Substitutions in a helical minibinder against a Streptomyces DUF7878 protein

The starting design is a 65-residue minibinder that sits with its third helix across loops and a strand of the target, a DUF7878 domain-containing protein from Streptomyces, while its first helix touches one edge of the site. All structures and binding effects here come from computer modelling, not from measurement.

Target, possibly a single domain of the protein: MTGLTCGDSAPLMCGDVIFSCSDFTTEDLRGTSVEQLFTNVEADLRVADGDVLVYEEVRFPVAELASVLLEWIREPESERPDFVLDSMSFAEKGVISITRAPGGWRIGSVFSPGVRSGVVDDSSLLREIRRFAGLVRRDVIAAGIDPAFLAETRGT

Starting binder: MSEPEERLFEFFKERLRNPENAPAFPELYDELQKLRENGELSPEMREFLQRLIKILKRYFRRNGQ

Modelled complex:
Amino acid sequence: MTGLTCGDSAPLMCGDVIFSCSDFTTEDLRGTSVEQLFTNVEADLRVADGDVLVYEEVRFPVAELASVLLEWIREPESERPDFVLDSMSFAEKGVISITRAPGGWRIGSVFSPGVRSGVVDDSSLLREIRRFAGLVRRDVIAAGIDPAFLAETRGT
Amino acid sequence: MSEPEERLFEFFKERLRNPENAPAFPELYDELQKLRENGELSPEMREFLQRLIKILKRYFRRNGQ
């Protein structure tokens, strides 16, 4: 029995991707400019689908990622392009990528080219992105930083 | 922002993406740090150097340096 379960990210499997962060730090932060907030509000980041490690990085610019992901999800699913992170802190594009697939989205990284999450439906993906951004926002507030750049709703 | 700094920054990022340039990255990092520490720098130029230094710092951390 080898047909439908050959193991190359079959569309039948739902992904359960978690963006975990720890060791939040603003040690290098020297002001309130966008450049400062996007480069120097950091945490150790782990992006995984169960036992499948998609990406991990110590002292990752989590505030930048949260901000640009929140912007990306403002559009309805049908209008969203693939997400390819173009970070101030990396030469490479696609350190985190989220690409359209049958039934939803897959998360990947240019640094793990043979690794992709299972398919995550749109509502689950949005819930996880909001959860992740909420964790970053909480730590930003606790650090005494104005969280407006992480607001889920624009202009309010 | 149509400043020459953004074009120069993209020029550096393009060079950093090329693995053939990797042997030069430690020396580049050292020189950028010297420039940041020894020059009388405008705040804008200091921030520019800081961004490049940070990219290299993350590169070394990722590649075990």
């Amino acid at each position: 029995m080898t047909g439908l379960t050959c193991g190359d990210s079959a569309p039948l499997m739902c992904g359960d991707v978690i963006f975990s962060c720890s060791d939040f730090t603003t040690e290098d932060l020297r002001g309130t400019s966008v450049e400062q907030l996007f480069t120097n509000v950091e945490a150790d980041l782990r992006v995984a689908d169960g036992d499948v490690l998609v990406y991990e990085e110590v002292r990752f610019p989590v505030a930048e990622l949260a901000s640009v992901l929140l912007e990306w999800i403002r559009e309805p699913e049908s209008e969203r392009p693939d997400f390819v992170l173009d970070s101030m802190s990396f030469a490479e594009k696609g350190v985190i990528s989220i690409t359209r697939a049958p039934g939803g989205w897959r998360i990947g990284s240019v640094f793990s080219p043979g690794v992709r999450s299972g398919v995550v439906d749109d509502s689950s993906l949005l819930r996880e992105i909001r959860r992740f951004a909420g964790l970053v926002r909480r730590d930003v507030i606790a650090a005494g930083i104005d969280p407006a750049f992480l607001a889920e709703t624009r202009g309010t | 922002m149509s400043e020459p700094e953004e074009r120069l920054f993209e020029f550096f990022k393009e060079r950093l993406r090329n693995p053939e340039n990797a042997p030069a990255f430690p020396e580049l990092y050292d020189e950028l740090q010297k420039l940041r520490e020894n020059g009388e720098l405008s705040p804008e130029m200091r921030e520019f150097l800081q961004r490049l230094i940070k990219i290299l710092k993350r590169y070394f951390r990722r590649n075990g340096q």

On helix 3, binder K54 and R58 reach the target's acidic D28 and E42, with I55, R61 and R62 touching nearby. On helix 1, binder K13 and R17 meet the target loop around A91. Each variant is compared with the parent, meaning the best design so far.

The first variant combines L16A and R58K. Binder L16 only grazes target A91, whereas R58 forms a salt bridge with target E42, hydrogen-bonds to S89 and the backbone of T39 and R59, and lies against P61, S89 and F90. Predicted affinity falls sharply, and the model cannot place the binder reliably. Lysine offers fewer hydrogen bonds than arginine, but either substitution could be responsible.

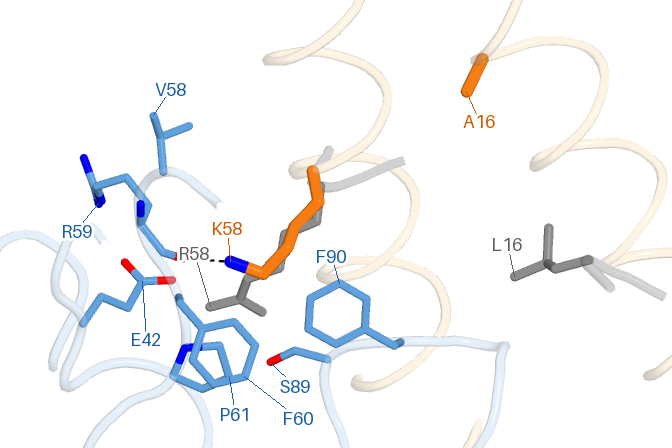
R58K and L16A, with target E42, R59, S89 and F90; old side chains are gray, new ones orange and target residues blue. Throughout, dashed lines are the polar contacts of just the one model drawn; only those that persist from model to model count as bonds in the text.

L16Q comes with R61H, replacing the same leucine and an arginine that rests on target V58 and R59 despite sharing the latter's charge. The result is a large predicted loss, with no dependable pose to explain it. L16 is a common suspect in both variants.

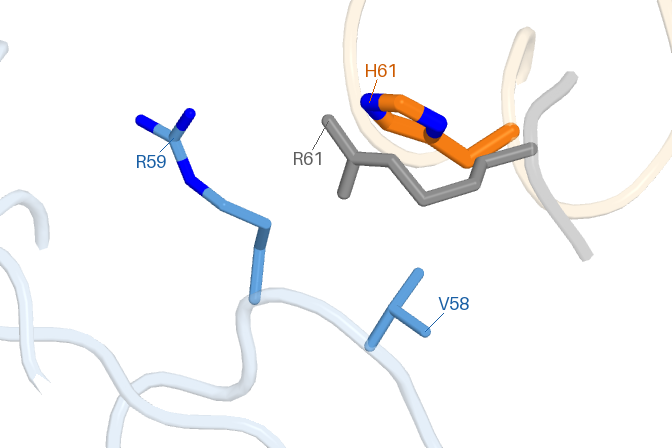
R61H beside target V58 and R59.

R61N and R62M remove that arginine and its neighbor, which pairs with target E57 and leans on F111. The calculation disfavors this variant. M62 still touches target F111 but cannot form the salt bridge, and N61 only brushes target E57 and V58. Losing the charge pair and the arginine's reach may outweigh any relief from repulsion.

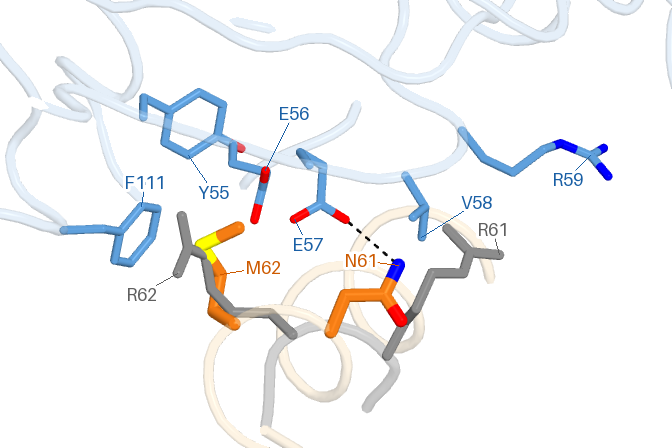
R62M and R61N, with target E57, V58, R59 and F111.

Q50L and R51L change two lightly engaged positions: Q50 has no consistent partner, and R51 just reaches target M88. Predicted affinity rises greatly, and this becomes the parent. L51 settles against target T39 and M88, and L50 against D28. Binder E47 trades its contacts near target S33 and E35 for R30 and Q36, while K13 loses its salt bridge to target D86. Leucine suits a helix and can cover the nonpolar parts of threonine and methionine, a plausible source of the gain, though the two substitutions share the credit.

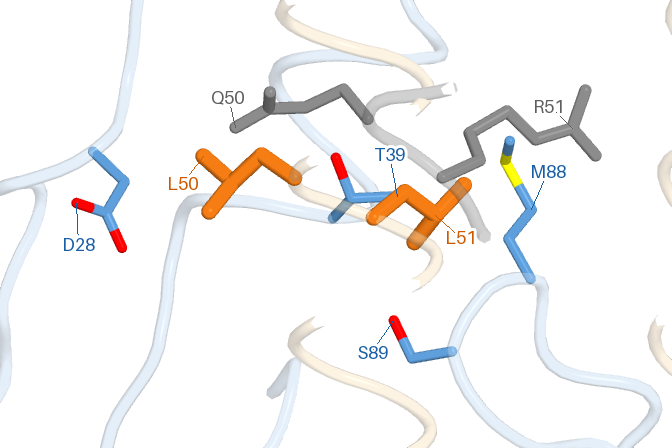
R51L and Q50L, with target D28, T39, M88 and S89.

I55Q puts an amide in place of an isoleucine that rests on target S89. This is predicted to bind worse. Q55 touches target S89 and F90 and hydrogen-bonds to the M88 backbone, but binder K13 and R17 stop packing against target A91. The new bond may not repay the cost of burying a polar group and loosening helix 1.

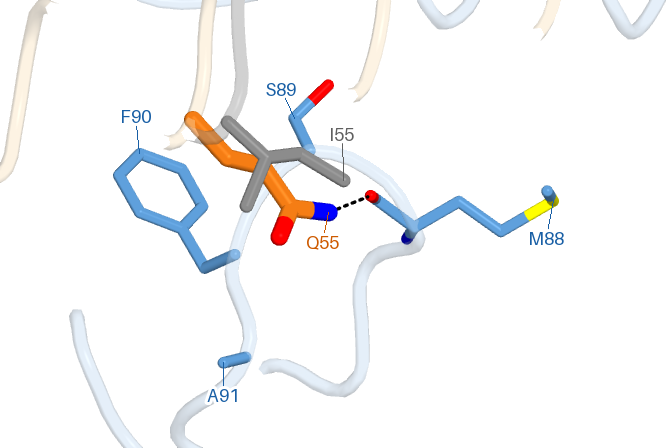
I55Q, with target M88, S89, F90 and A91.

K54H and R58I alter the center of the interface. K54 bridges to target D28 and E42 and hydrogen-bonds to N40, while R58 engages target E42, E57, R59 and F90. By the model, the variant is far less likely to bind, and its placement is uncertain. Neither replacement is long or reliably positive, so the acidic patch probably goes unmatched.

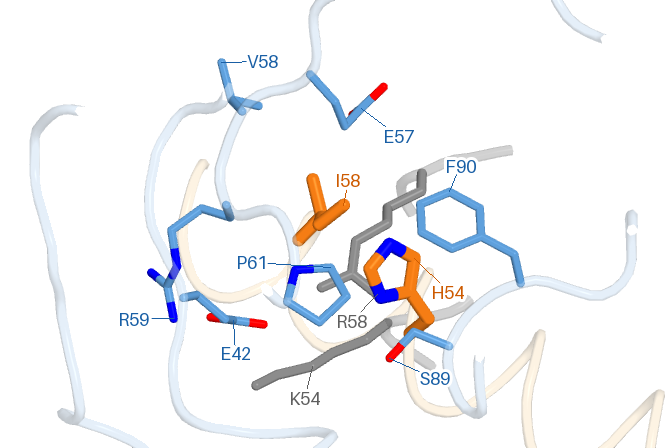
K54H and R58I, with target E42, E57, R59 and F90.

L51N and K54D replace the leucine on target T39 and M88 and the lysine between target D28 and E42. The predicted loss is severe, leaving no trustworthy pose. Aspartate would face two like charges, and asparagine would give up nonpolar cover; either could contribute.

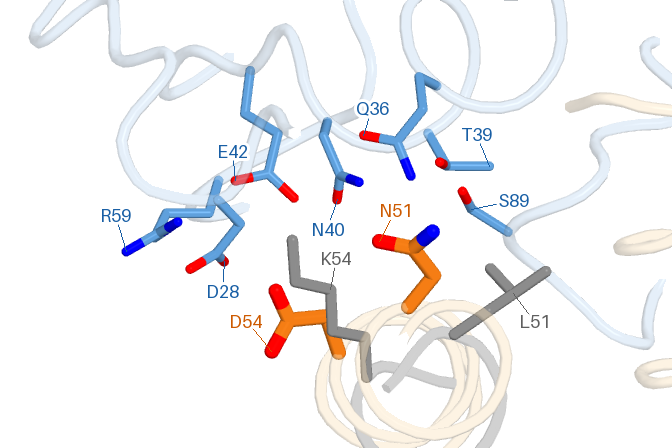
K54D and L51N overlaid on the parent's pose, with target D28, T39, N40 and E42.

R62K changes an arginine that, in this parent, pairs with target E92 and lies on F111. Predicted affinity falls. K62 keeps the target F111 contact and pairs with E57 instead. Elsewhere, binder L50 and K54 no longer pack against target D28, and R17 shifts toward the like-charged target K93. Charge alone seems insufficient at 62, where arginine's broad, flat tip may seat the helix better.

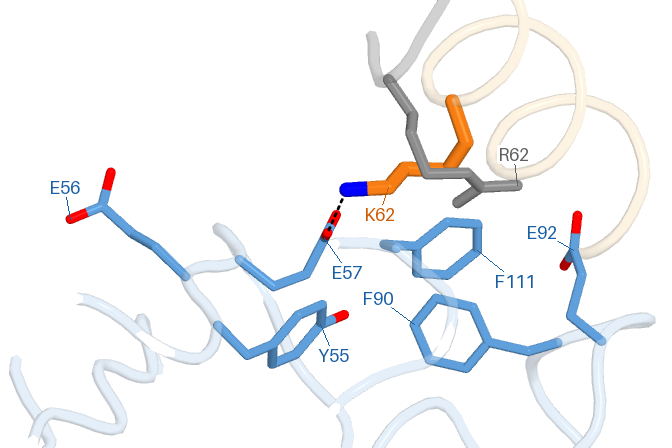
R62K, with target E57, E92 and F111.

M1H changes the binder's first residue, which touches target E35 and hydrogen-bonds to it through its backbone. The variant is disfavored by the calculation. H1 keeps only a glancing contact with target E35, perhaps because a rigid ring fits there less easily than flexible methionine.

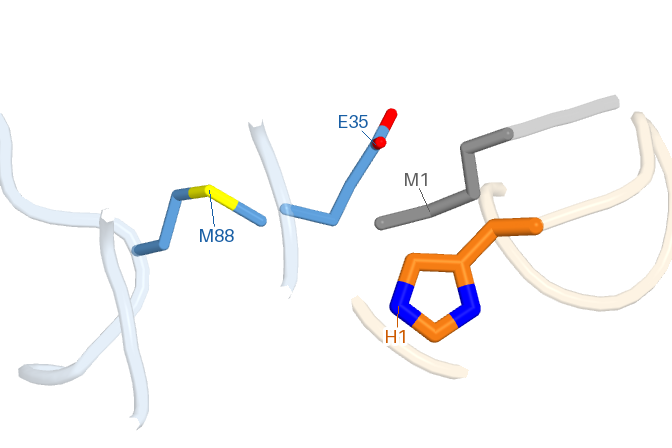
M1H, with target E35 and M88.

L16A is then made alone, shortening the leucine that grazes target A91. It is predicted to bind much worse. A16 still grazes that residue, while binder M1 loses its hydrogen bond to target E35 and K54 its packing against D28. Local contacts do not explain so large an effect; L16 may brace the binder's own helices. This also means the first variant's loss cannot be pinned on R58K.

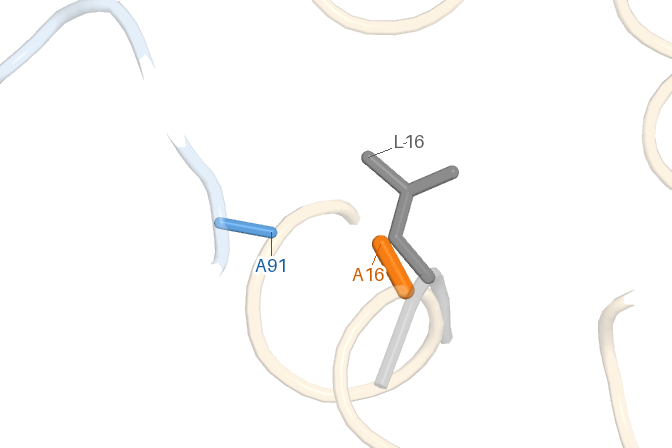
L16A beside target A91.

K54W puts a bulky ring in place of the lysine serving target D28, N40 and E42. Predicted affinity drops steeply, and the model finds no convincing placement. With this substitution isolated, the simplest inference is that the site needs a slender, positive side chain, which histidine and aspartate do not supply either.

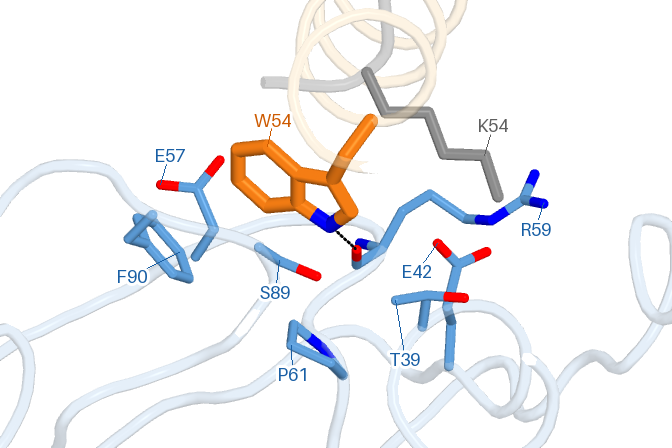
K54W, with target T39, E42, R59 and S89.

L16Y and L51A enlarge the leucine near target A91 and shrink the one on target T39 and M88. The calculation strongly disfavors the pair and gives no reliable pose. Tyrosine may crowd a position sized for leucine, and alanine may leave a gap, but the effects cannot be separated.

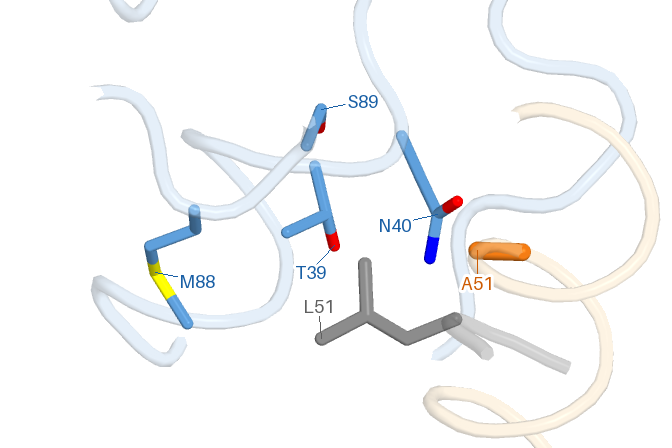
L51A overlaid on the parent's pose, with target T39, N40, M88 and S89.

R58K and R62Y replace one arginine anchored at target E42 and R59 and another at target E92 and F111. A large predicted loss follows, with the binding mode unresolved. Lysine keeps the charge and tyrosine could lie against a ring, but neither reproduces arginine's spread of hydrogen-bond donors, which may be what is missing.

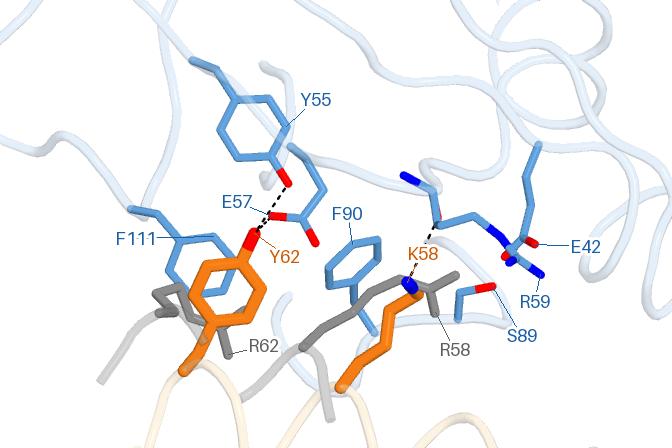
R58K and R62Y, with target E42, R59, F90 and F111.

I55L and R61E change the isoleucine on target S89 and an arginine that now pairs with target E57 and rests on V58. By the model, this variant is less likely to bind. L55 touches target S89 and F90, but E61 has no regular partner, and binder L50 and K54 lose their packing against target D28. Reversing the charge near target E57 is a likely cause, though I55L may contribute.

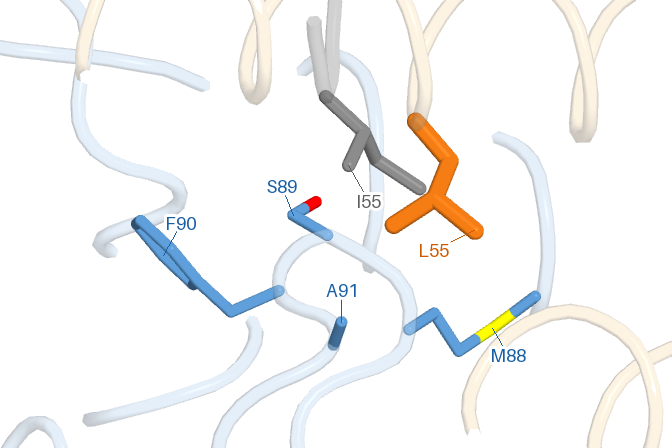
I55L, with target M88, S89, F90 and A91.

K13D is paired with R62K. K13 hydrogen-bonds to the target S87 backbone and lies on A91, while R62 meets target E92 and F111. Predicted affinity falls a long way, and no pose is well supported. R62K alone costs less, which suggests added harm from K13D: aspartate is short and cannot donate a hydrogen bond to a backbone carbonyl.

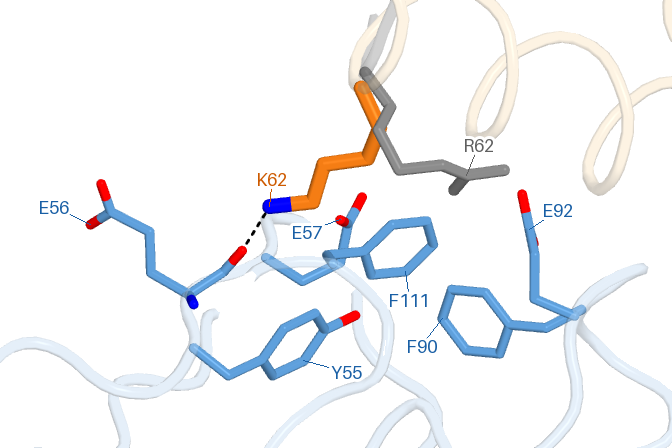
R62K, with target E57, E92 and F111.

F9L trims a helix 1 phenylalanine that lies against target M88. There is a predicted gain, and the variant becomes the parent. L9 hardly reaches target M88, but binder K13 gains a hydrogen bond to that residue's backbone and contact with target F90, while R58 loses its packing against target E57. The smaller side chain may let helix 1 settle more snugly against the loop.

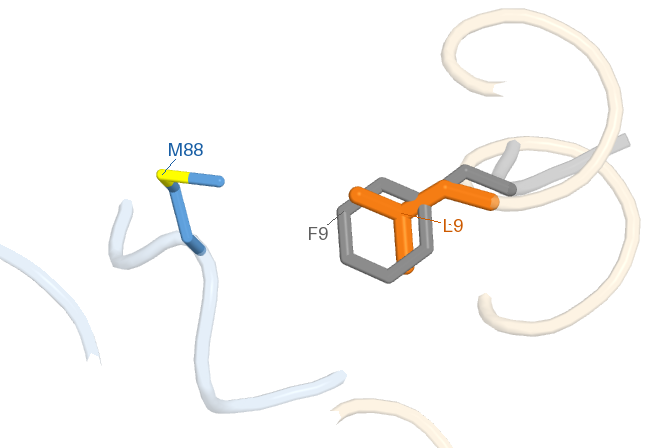
F9L beside target M88.

R58V and R61Q remove the arginines that contact target E42, R59 and F90, and target E57 and V58, respectively. The variant is predicted to bind far worse and cannot be placed with confidence. Neither replacement can form a salt bridge, which probably explains much of the loss.

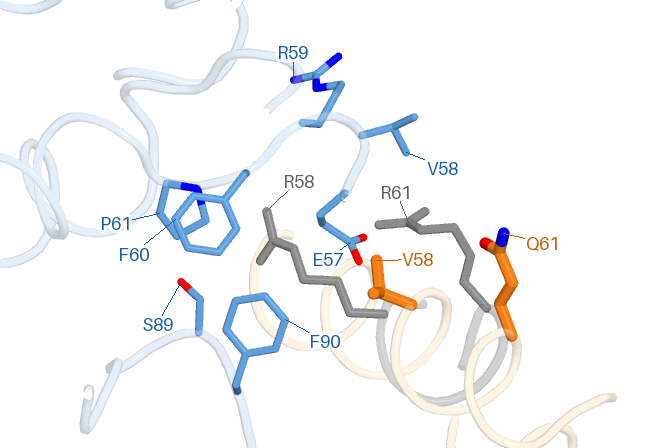
R58V and R61Q overlaid on the parent's pose, with target E57, V58, R59 and F90.

The best design overall carries F9L, Q50L and R51L. It is predicted to bind far better than the start, with a confidently modelled interface.

Final binder: MSEPEERLLEFFKERLRNPENAPAFPELYDELQKLRENGELSPEMREFLLLLIKILKRYFRRNGQ

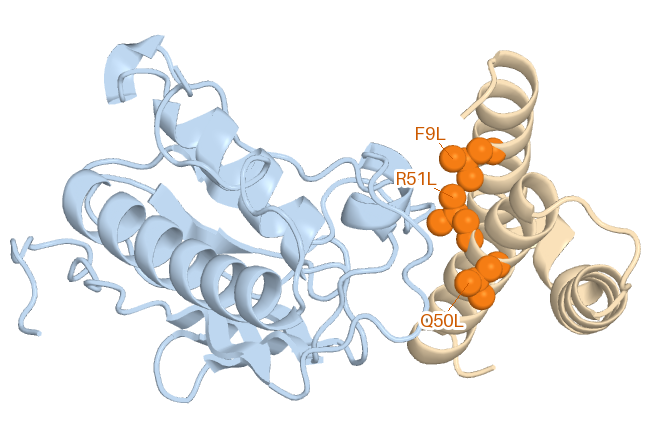
The final complex, with the target pale blue, the binder pale orange and side chains that differ from the start as orange spheres.

For this target, the predictions favor long, positive side chains along binder helix 3: K54 facing target D28 and E42, R58 between target E42, the R59 backbone and F90, R61 near target E57, and R62 against target F111. Positions 54 and 62 have support from single substitutions, while 58 and 61 change only in pairs. Beside these charges, the model prefers nonpolar packing, with leucines at 50 and 51 covering target D28, T39 and M88, and isoleucine at 55 on target S89.

Toward the binder's N terminus, the predictions favor methionine over histidine at 1, leucine over phenylalanine at 9, a lysine at 13 to reach the target's loop backbone, and leucine at 16 despite its modest contact. They argue against acids at 13, 54 or 61, a bulky ring at 54, glutamine at 55, and assuming that lysine can stand in for arginine.